# Reviewing an antibody Fv against nucleoid-associated protein MHJ_0249

The site on MHJ_0249, a nucleoid-associated protein from Mycoplasmatota, posed a mixed chemical problem. Acidic side chains lay on both its strands and its helices, alongside a glutamine-glycine loop and a hydrophobic patch of proline, isoleucine and leucine. A binder had to cover the nonpolar surface while leaving the polar groups with partners or water.

Target sequence: MNFQKLLKQAQKIQKDQKVKKNALAKMDFDFENQGISLTITGDFELKKIKISPILVDKDDIETLEDLLSITLNQALLKIKEENEKISDYPNQV

Starting design: VH: QVQLVQSGAEVKKPGASVKVSCKAFGYDFDTYTIHWVRQAPGQGLEWVGWISPSPNIINYAQKFQGRVTMTRDTSISTAYMELSRLRSDDTAVYYCARLDFDRFFLDIWGQGTMVTVSS VL: DIQMTQSPSSVSASVGDRVTIACRASESVHKLLNWYQQRPGKAPQLLIYAATKLASGVPSRFSGSGSGTDFTLTINSLQPEDFATYYCQQLYGKTYTFGGGTKLEIK

A model of the two together, with the target as the first chain:
Amino acid sequence: MNFQKLLKQAQKIQKDQKVKKNALAKMDFDFENQGISLTITGDFELKKIKISPILVDKDDIETLEDLLSITLNQALLKIKEENEKISDYPNQV
Amino acid sequence: QVQLVQSGAEVKKPGASVKVSCKAFGYDFDTYTIHWVRQAPGQGLEWVGWISPSPNIINYAQKFQGRVTMTRDTSISTAYMELSRLRSDDTAVYYCARLDFDRFFLDIWGQGTMVTVSS
Amino acid sequence: DIQMTQSPSSVSASVGDRVTIACRASESVHKLLNWYQQRPGKAPQLLIYAATKLASGVPSRFSGSGSGTDFTLTINSLQPEDFATYYCQQLYGKTYTFGGGTKLEIK
Repeated sequence: MNFQKLLKQAQKIQKDQKVKKNALAKMDFDFENQGISLTITGDFELKKIKISPILVDKDDIETLEDLLSITLNQALLKIKEENEKISDYPNQV
Repeated sequence: QVQLVQSGAEVKKPGASVKVSCKAFGYDFDTYTIHWVRQAPGQGLEWVGWISPSPNIINYAQKFQGRVTMTRDTSISTAYMELSRLRSDDTAVYYCARLDFDRFFLDIWGQGTMVTVSS
Repeated sequence: DIQMTQSPSSVSASVGDRVTIACRASESVHKLLNWYQQRPGKAPQLLIYAATKLASGVPSRFSGSGSGTDFTLTINSLQPEDFATYYCQQLYGKTYTFGGGTKLEIK
């Protein structure tokens, strides 16, 4: 196996992944669930929150907190999955 | 006028798939979640799932996990529900409906699509 | 999934009667509970949202009460157009389940 060829292939894969990661980091992802709306970038920056007025109740803050947690965790999981797709670039010869 | 218009009735054999469309008119399709609800003849309403506007965050009822796929085409303001590996007990009217985000209820419903699964 | 149990499954009543329909959730849904009316051959229409709030254009003879697990829809002075099936729906859980329905028949 030619070591120089192997090294060049590895460097190409790393460059391609970096380009894709930089593009993903600038993308806005919108999420909505159960009265919570979020906009998060591909590098996990929260840009916007919108909360349905029906959830705003001083006597029931727990409902808002629960639904916000559910929505945020779903959003973070989706963005994590999109990032992992970039790492699925295995056999570039 | 705000409305949801669904595709026509379908007759399918067991094991096949069906894809129902739901086209939106008179509102900004990209800002509302779409729900799918079905009703077997003489039976009650059953929630199937929902799809968010963008990016497509999707939730399905547990009994439909692995058999249902919900998609959207924003360029034509249309939502789709595809149900695979059809069984006779999937015979139902399938409704699409949009969610009012501020008041949290299904405010606009499609006319329904009858899907019949028979040998 | 949160199960919704609706009772009675059917009721016969006369014009002018007071009718009460109950809905029970298997776990707390707080106030995220809606009521729908469905006339034969039609899509459902909203009556009550957030357990107690009357939807726009719905007659004041309809009212909702409850929170947590136990909810009630009340129709005062039943009218001929109220012949329909009524469903509760919870919107708190991961899935948005309906009750089994209550068919209201006019004597």

All structures and outcomes here were computed, so they describe predicted interface quality and were never checked by experiment. Numbering runs sequentially along each chain, without an antibody numbering scheme.

Initially, CDR-H2 lay against target Phe29 through Glu32, and CDR-H3 covered the surface around target Gly35 and Ser52. The light chain reached target Gln34, Ile54, Leu55 and the helix bearing Asp66. A script made each variant from the parent sequence, meaning the best design up to that point.

## Heavy-chain phenylalanine 101 to valine

The valine variant underperformed in silico and was dropped. Heavy-chain Phe101 had spanned target Glu32, Gly35 through Ser37 and Lys50 through Ser52, with a backbone hydrogen bond to Ser52. Valine gave no reliable binding geometry, plausibly because its short, branched side chain could not cover that surface.

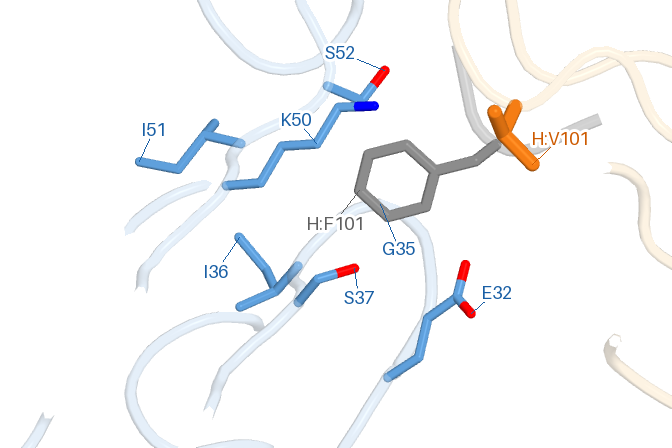
Heavy-chain phenylalanine 101 (gray) to valine (orange), with target residues including Glu32, Gly35 and Ser52 (blue). The close-ups each come from a single predicted structure, whose polar contacts are dashed; the description keeps to bonds found in a majority of the models.

## Heavy-chain phenylalanine 104 to leucine

With leucine, the modelled interface improved, and the swap entered the parent sequence. This CDR-H3 position kept its packing against target Gln34 and Gly35 and added Ile54. A flexible aliphatic side chain may have fitted the edge of the hydrophobic patch better than a flat ring.

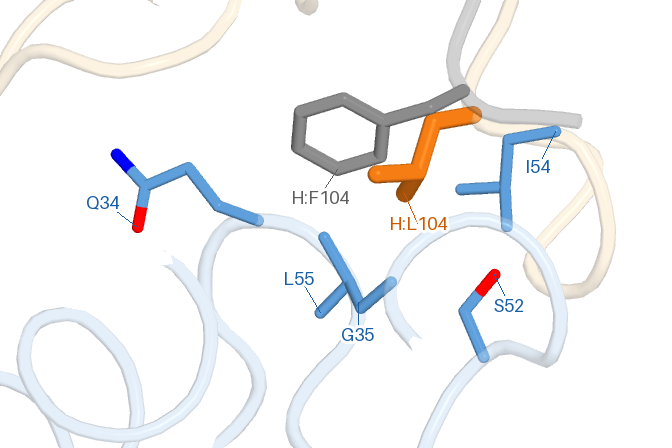
Heavy-chain phenylalanine 104 to leucine, beside target Gln34, Gly35 and Ile54.

## Heavy-chain threonine 33 to lysine and phenylalanine 101 to glutamine; light-chain lysine 53 to histidine

This variant scored below the parent sequence and was discarded. Heavy-chain Thr33 had hydrogen-bonded to target Glu32, heavy-chain Phe101 had covered the strands, and light-chain Lys53 had rested against target Ile54. The new complex could not be modelled confidently. Losing the ring was a plausible cause, although no swap was isolated.

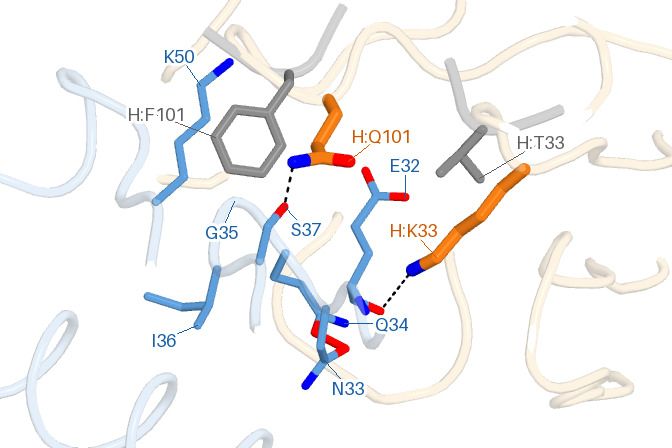
Heavy-chain phenylalanine 101 to glutamine and threonine 33 to lysine, near target Glu32, Gly35 and Lys50.

## Heavy-chain threonine 33 to asparagine; light-chain tyrosine 96 to tryptophan

The pair outperformed the parent sequence in silico, and both swaps were kept. Heavy-chain Asn33 preserved the hydrogen bond to target Glu32, and light-chain Trp96 still lay against target Gln34.

Elsewhere, light-chain His30 and Leu32 gained contact with target Glu62 and Thr63, respectively. Heavy-chain Phe101 lost target Ile51, and light-chain Tyr92 lost its backbone hydrogen bond to target Gln34. Neither swap could be credited alone.

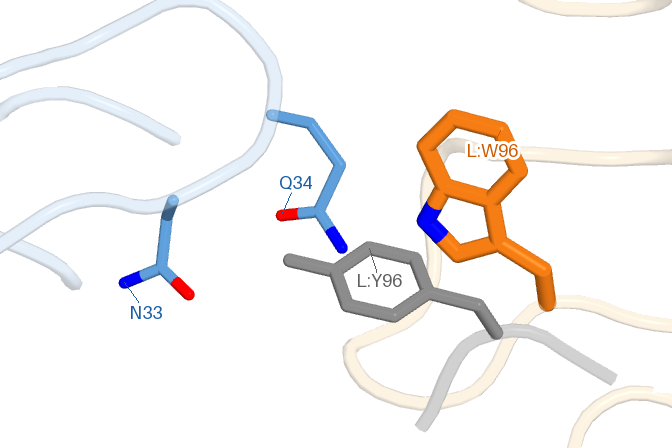
Light-chain tyrosine 96 to tryptophan, beside target Asn33 and Gln34.

## Heavy-chain phenylalanine 101 to serine and leucine 104 to serine

The modelled interface deteriorated sharply, and the serines were rejected. The original side chains had covered the target from its strands across Gly35 to Ile54. Small polar replacements probably removed too much nonpolar surface, and no dependable pose emerged.

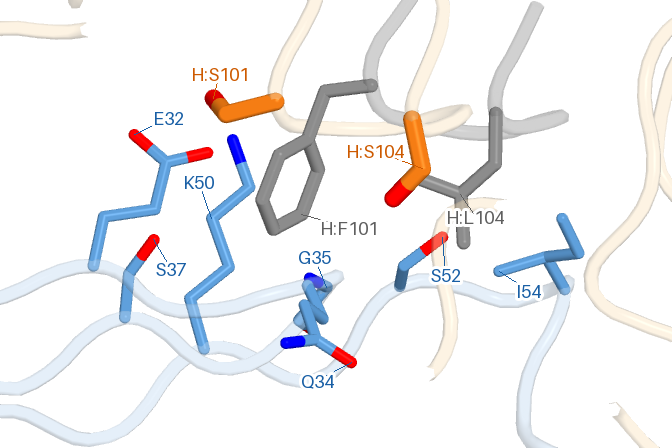
Heavy-chain phenylalanine 101 and leucine 104 to serine, near target Gly35, Ser52 and Ile54.

## Light-chain leucine 91 to glutamate

Glutamate scored about level with the parent sequence, which was retained. Both residues only grazed target Gln34, suggesting that this CDR-L3 position was too peripheral for the charge to matter.

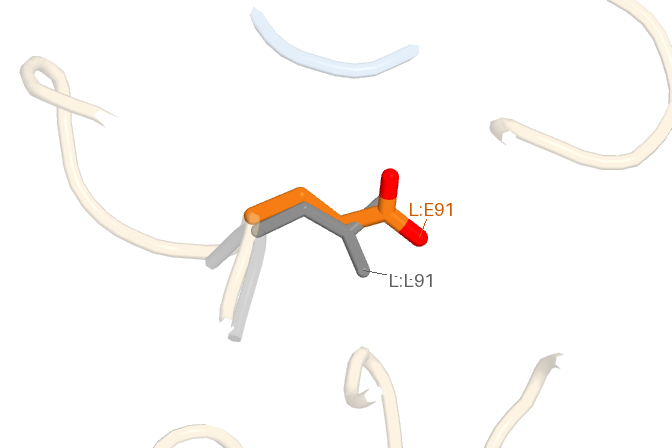
Light-chain leucine 91 to glutamate, with no target residue near enough to draw.

## Heavy-chain phenylalanine 101 to tyrosine

Tyrosine left predicted quality essentially unchanged and was not adopted. It added hydrogen bonds to target Ser37 and the backbones of Gly35 and Lys50, but gave up packing against Ile36 and Ser37. Heavy-chain Leu104 also reached target Ser52. The polar gains may simply have offset the lost packing and the cost of burying a hydroxyl.

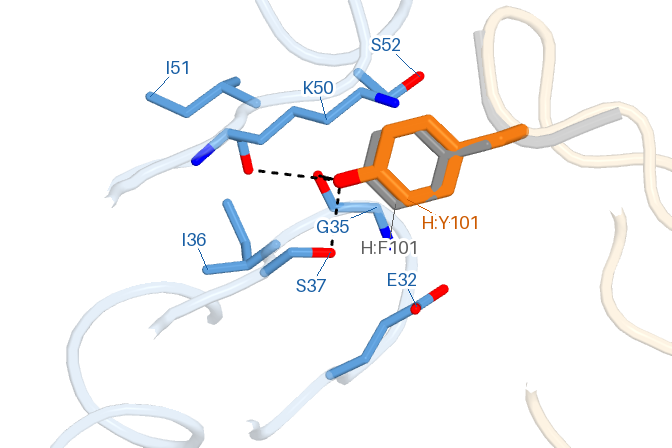
Heavy-chain phenylalanine 101 to tyrosine, beside target Gly35, Ser37 and Lys50.

## Heavy-chain asparagine 33 to glutamate; light-chain glycine 93 to aspartate

This variant roughly tied in silico, so the parent sequence stood. Heavy-chain Glu33 replaced a hydrogen bond to target Glu32 with a close approach of like charges, while light-chain Asp93 kept the backbone hydrogen bond to target Gln34. The contacts did not explain why the apparent repulsion went unpenalized.

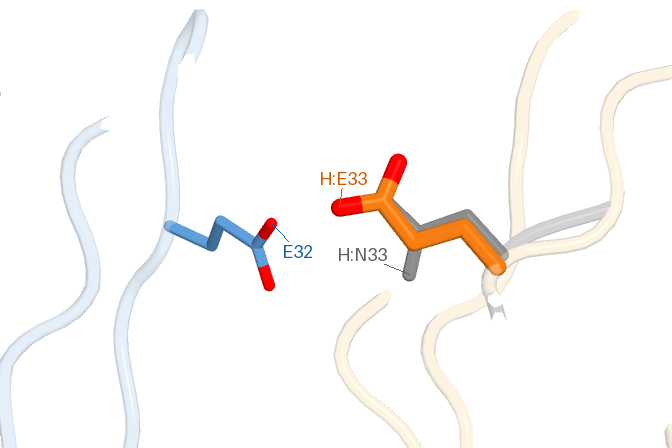
Heavy-chain asparagine 33 to glutamate, beside target Glu32.

## Heavy-chain isoleucine 57 to valine

Valine scored above the parent sequence and was carried forward. In CDR-H2, isoleucine had touched target Asp30, Phe31 and Glu32, whereas valine met only Asp30. Meanwhile, heavy-chain Leu104 gained target Ser52. The smaller residue may have let the loops settle differently, since its own contacts did not explain the gain.

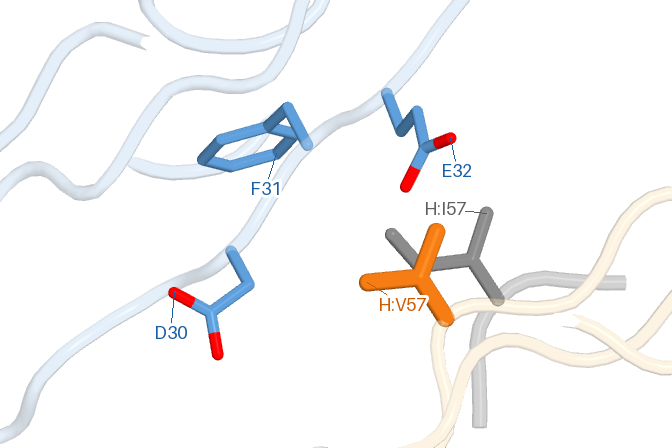
Heavy-chain isoleucine 57 to valine, beside target Asp30, Phe31 and Glu32.

## Light-chain tyrosine 92 to threonine

Threonine underperformed by a wide margin in silico and was dropped. Tyrosine had hydrogen-bonded to target Asp66 and leaned on Leu67, while threonine merely brushed Gln34, apparently too short to reach the helix. Light-chain Trp96 gained packing and a hydrogen bond with target Gln34, and heavy-chain Pro55 lost target Asp30.

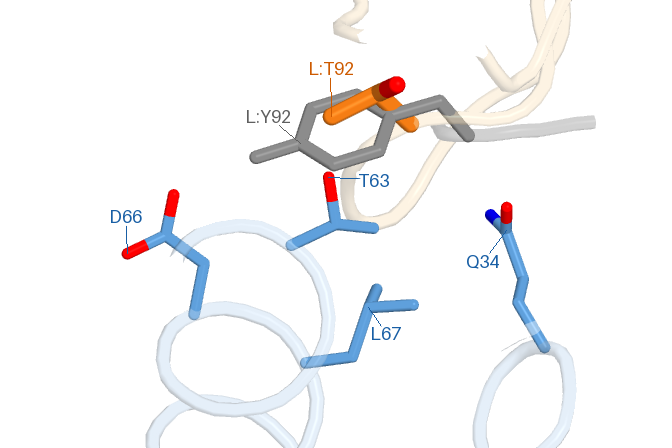
Light-chain tyrosine 92 to threonine, near target Gln34, Asp66 and Leu67.

## Light-chain tryptophan 96 to phenylalanine

The modelled interface deteriorated, so tryptophan stayed. Phenylalanine actually packed against target Gln34, which tryptophan by then only skimmed. The cost may have been indirect: heavy-chain Pro55 and Leu104 lost target Asp30 and Ser52, respectively, although heavy-chain Ser54 picked up Asp30.

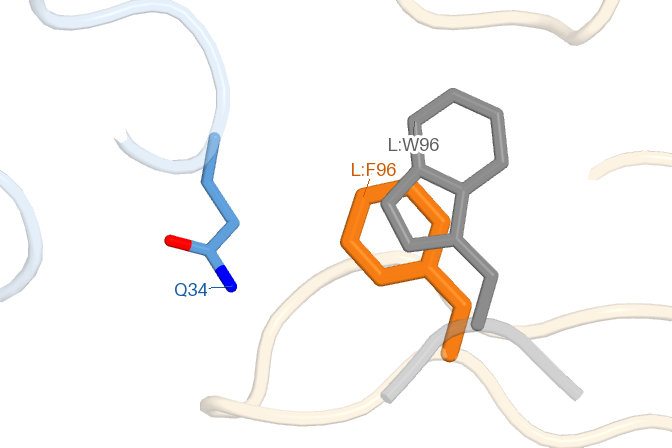
Light-chain tryptophan 96 to phenylalanine, beside target Gln34.

## Light-chain glycine 93 to valine

Valine scored on a par with the parent sequence and was not kept. The hydrogen bond to target Gln34 survived, presumably because it used the binder's backbone. New hydrogen bonds from light-chain Lys94 and Trp96 to target Gln34, and from heavy-chain Ser54 to target Asp30, brought no net benefit; heavy-chain Pro55 lost its Asp30 contact.

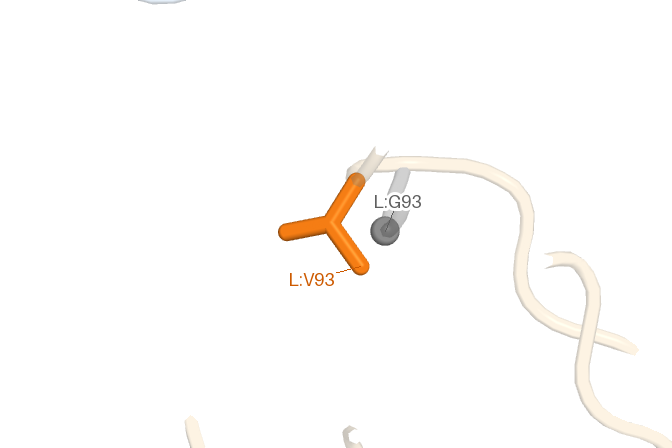
Light-chain glycine 93 to valine, with no target residue within drawing distance.

## Heavy-chain proline 55 to tyrosine, phenylalanine 101 to tyrosine and leucine 104 to valine

The combination scored far below the parent sequence and was rejected. Heavy-chain Pro55 had touched target Asp30, and heavy-chain Leu104 had bridged the target's Gln34 loop and its Ile54-Leu55 patch. The variant had no trustworthy pose. Because heavy-chain Tyr101 alone had been tolerated earlier, suspicion fell on the other swaps or their combination.

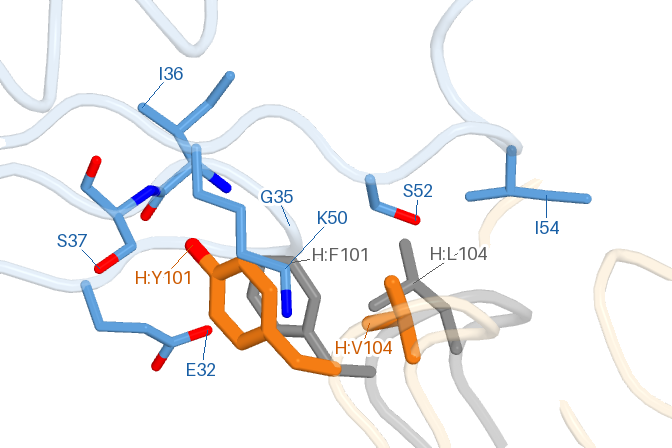
Heavy-chain phenylalanine 101 to tyrosine and leucine 104 to valine, near target Gly35, Ser52 and Ile54.

## Heavy-chain asparagine 33 to proline and leucine 104 to glycine

These swaps underperformed severely in silico, and neither was kept. The binder could not be placed reliably. Proline lacked the donor that asparagine had offered target Glu32, and glycine had no side chain to lay against target Ile54 and Leu55. Either might also have altered its loop's shape.

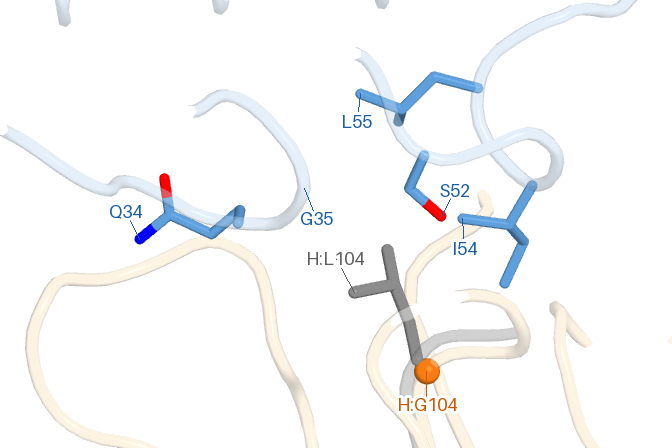
Heavy-chain leucine 104 to glycine, near target Gln34, Ile54 and Leu55.

## Heavy-chain threonine 31 to glutamate; light-chain histidine 30 to arginine and lysine 94 to proline

The modelled interface improved, and this variant became the parent sequence. Light-chain Arg30 kept histidine's packing and hydrogen bond with target Thr63, adding contact with Glu62 and a salt bridge to Asp66. Heavy-chain position 31 had no stable target contact before or after, and light-chain position 94 stayed marginal. A long cation meeting an acidic helix was the likeliest explanation, but arginine was never tested alone.

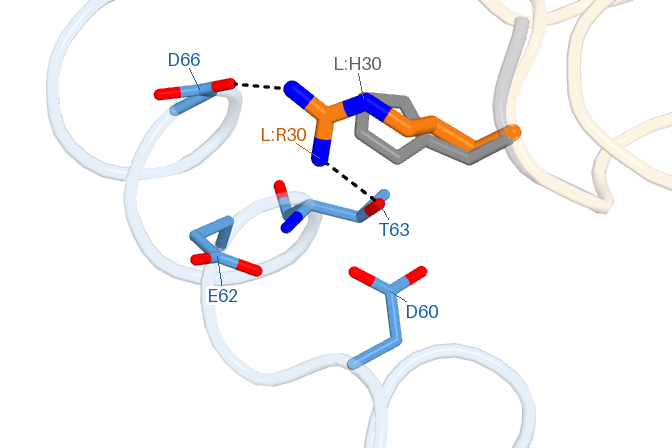
Light-chain histidine 30 to arginine, beside target Glu62, Thr63 and Asp66.

## Heavy-chain aspartate 102 to tryptophan and leucine 104 to lysine

This variant scored far below the parent sequence and was discarded. Heavy-chain Asp102 had used its backbone to hydrogen-bond with target Ser52 and Ile54 while resting against Pro53. No convincing complex remained. Tryptophan may have crowded that close approach, or lysine may have put charge where leucine had covered target Ile54.

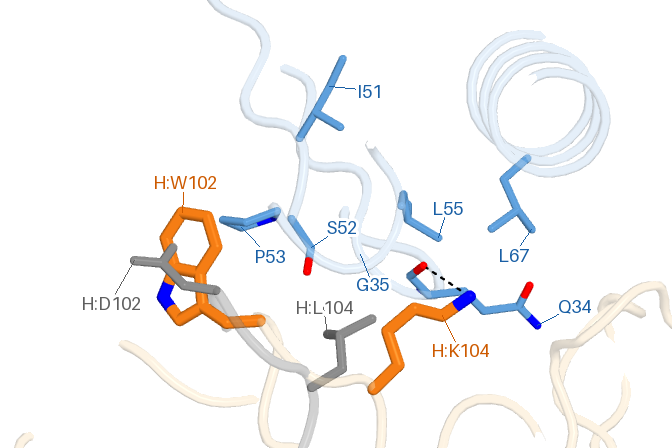
Heavy-chain aspartate 102 to tryptophan and leucine 104 to lysine, near target Ser52, Pro53 and Leu55.

## Heavy-chain phenylalanine 101 to tyrosine; light-chain leucine 32 to phenylalanine and tyrosine 92 to glutamine

The modelled interface deteriorated greatly, leaving the parent sequence in place. Heavy-chain Tyr101 again traded packing for hydrogen bonds. Light-chain Phe32 extended beyond target Leu55 to Gln34, Thr63 and Leu67, and light-chain Lys31 gained a salt bridge to target Asp57.

However, light-chain Gln92 gave up target Asp66 and Leu67 for a backbone hydrogen bond to Gln34, while light-chain Arg30 and Gly93 lost hydrogen bonds to target Thr63 and Gln34. Removing light-chain Tyr92 was a likely contributor, given the earlier threonine result.

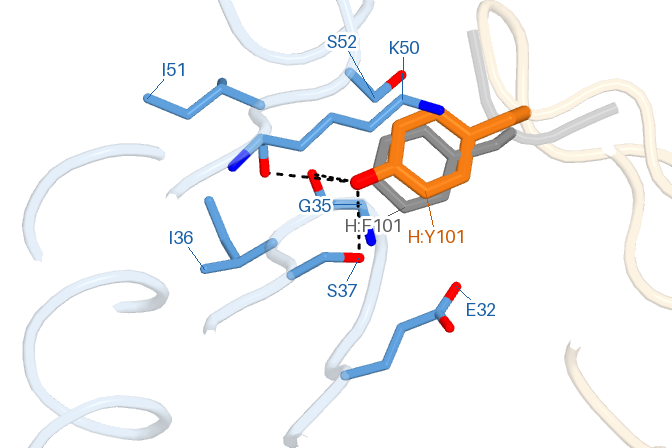
Heavy-chain phenylalanine 101 to tyrosine, beside target Gly35, Lys50 and Ser52.

## Heavy-chain serine 54 to histidine and leucine 104 to tryptophan

The pair underperformed heavily in silico and was dropped. Heavy-chain His54 touched target Asp30 without serine's hydrogen bond, and heavy-chain Trp104 kept target Gln34, Gly35 and Ile54 but lost Ser52. Light-chain Lys31 gained polar contacts with target Ile54 and Asp57, while light-chain Tyr92 lost its hydrogen bond to target Asp66. Added bulk at either swapped position may have shifted the Fv.

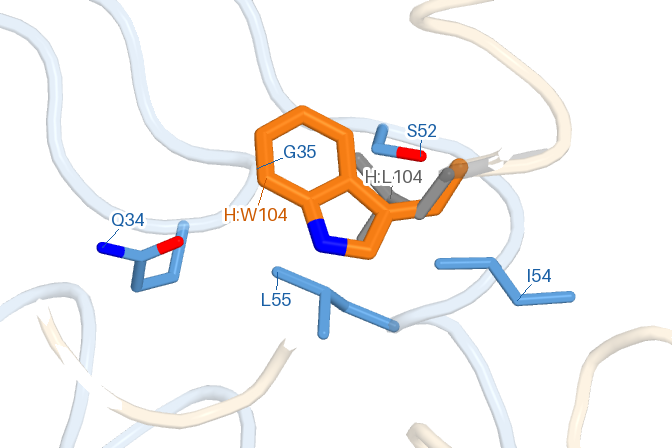
Heavy-chain leucine 104 to tryptophan, beside target Gln34, Ser52 and Ile54.

## The final design and what the predictions favored

The best design carried heavy-chain Glu31, Asn33, Val57 and Leu104 with light-chain Arg30, Pro94 and Trp96. It scored far above the starting design, although confidence in its predicted interface was only moderate.

Final design: VH: QVQLVQSGAEVKKPGASVKVSCKAFGYDFDEYNIHWVRQAPGQGLEWVGWISPSPNVINYAQKFQGRVTMTRDTSISTAYMELSRLRSDDTAVYYCARLDFDRLFLDIWGQGTMVTVSS VL: DIQMTQSPSSVSASVGDRVTIACRASESVRKLLNWYQQRPGKAPQLLIYAATKLASGVPSRFSGSGSGTDFTLTINSLQPEDFATYYCQQLYGPTWTFGGGTKLEIK

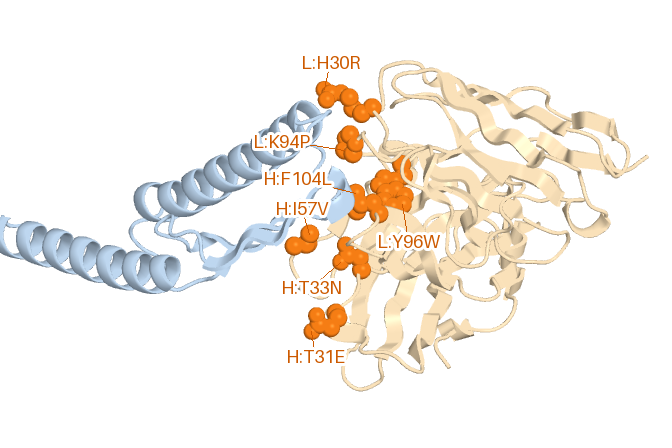
The final complex, with the target pale blue, the binder pale orange and side chains changed from the start as orange spheres.

The predictions favored a hydrophobic CDR-H3 centre. Heavy-chain position 101 did best with an aromatic ring, phenylalanine or tyrosine, across the target's strands, and position 104 with leucine between target Gly35 and Ile54. Between them, heavy-chain Asp102 supplied backbone hydrogen bonds.

At the acidic helix, they favored light-chain Tyr92 against target Asp66 and Leu67 and, less certainly, light-chain Arg30. Valine was preferred to isoleucine at heavy-chain position 57, and tryptophan to phenylalanine at light-chain position 96. Light-chain positions 91 and 93 tolerated the swaps tried.

The clearest changes to avoid were removing the ring at heavy-chain position 101 or light-chain position 92. Small, charged or very bulky residues at heavy-chain position 104 also accompanied large predicted losses, though always alongside other swaps.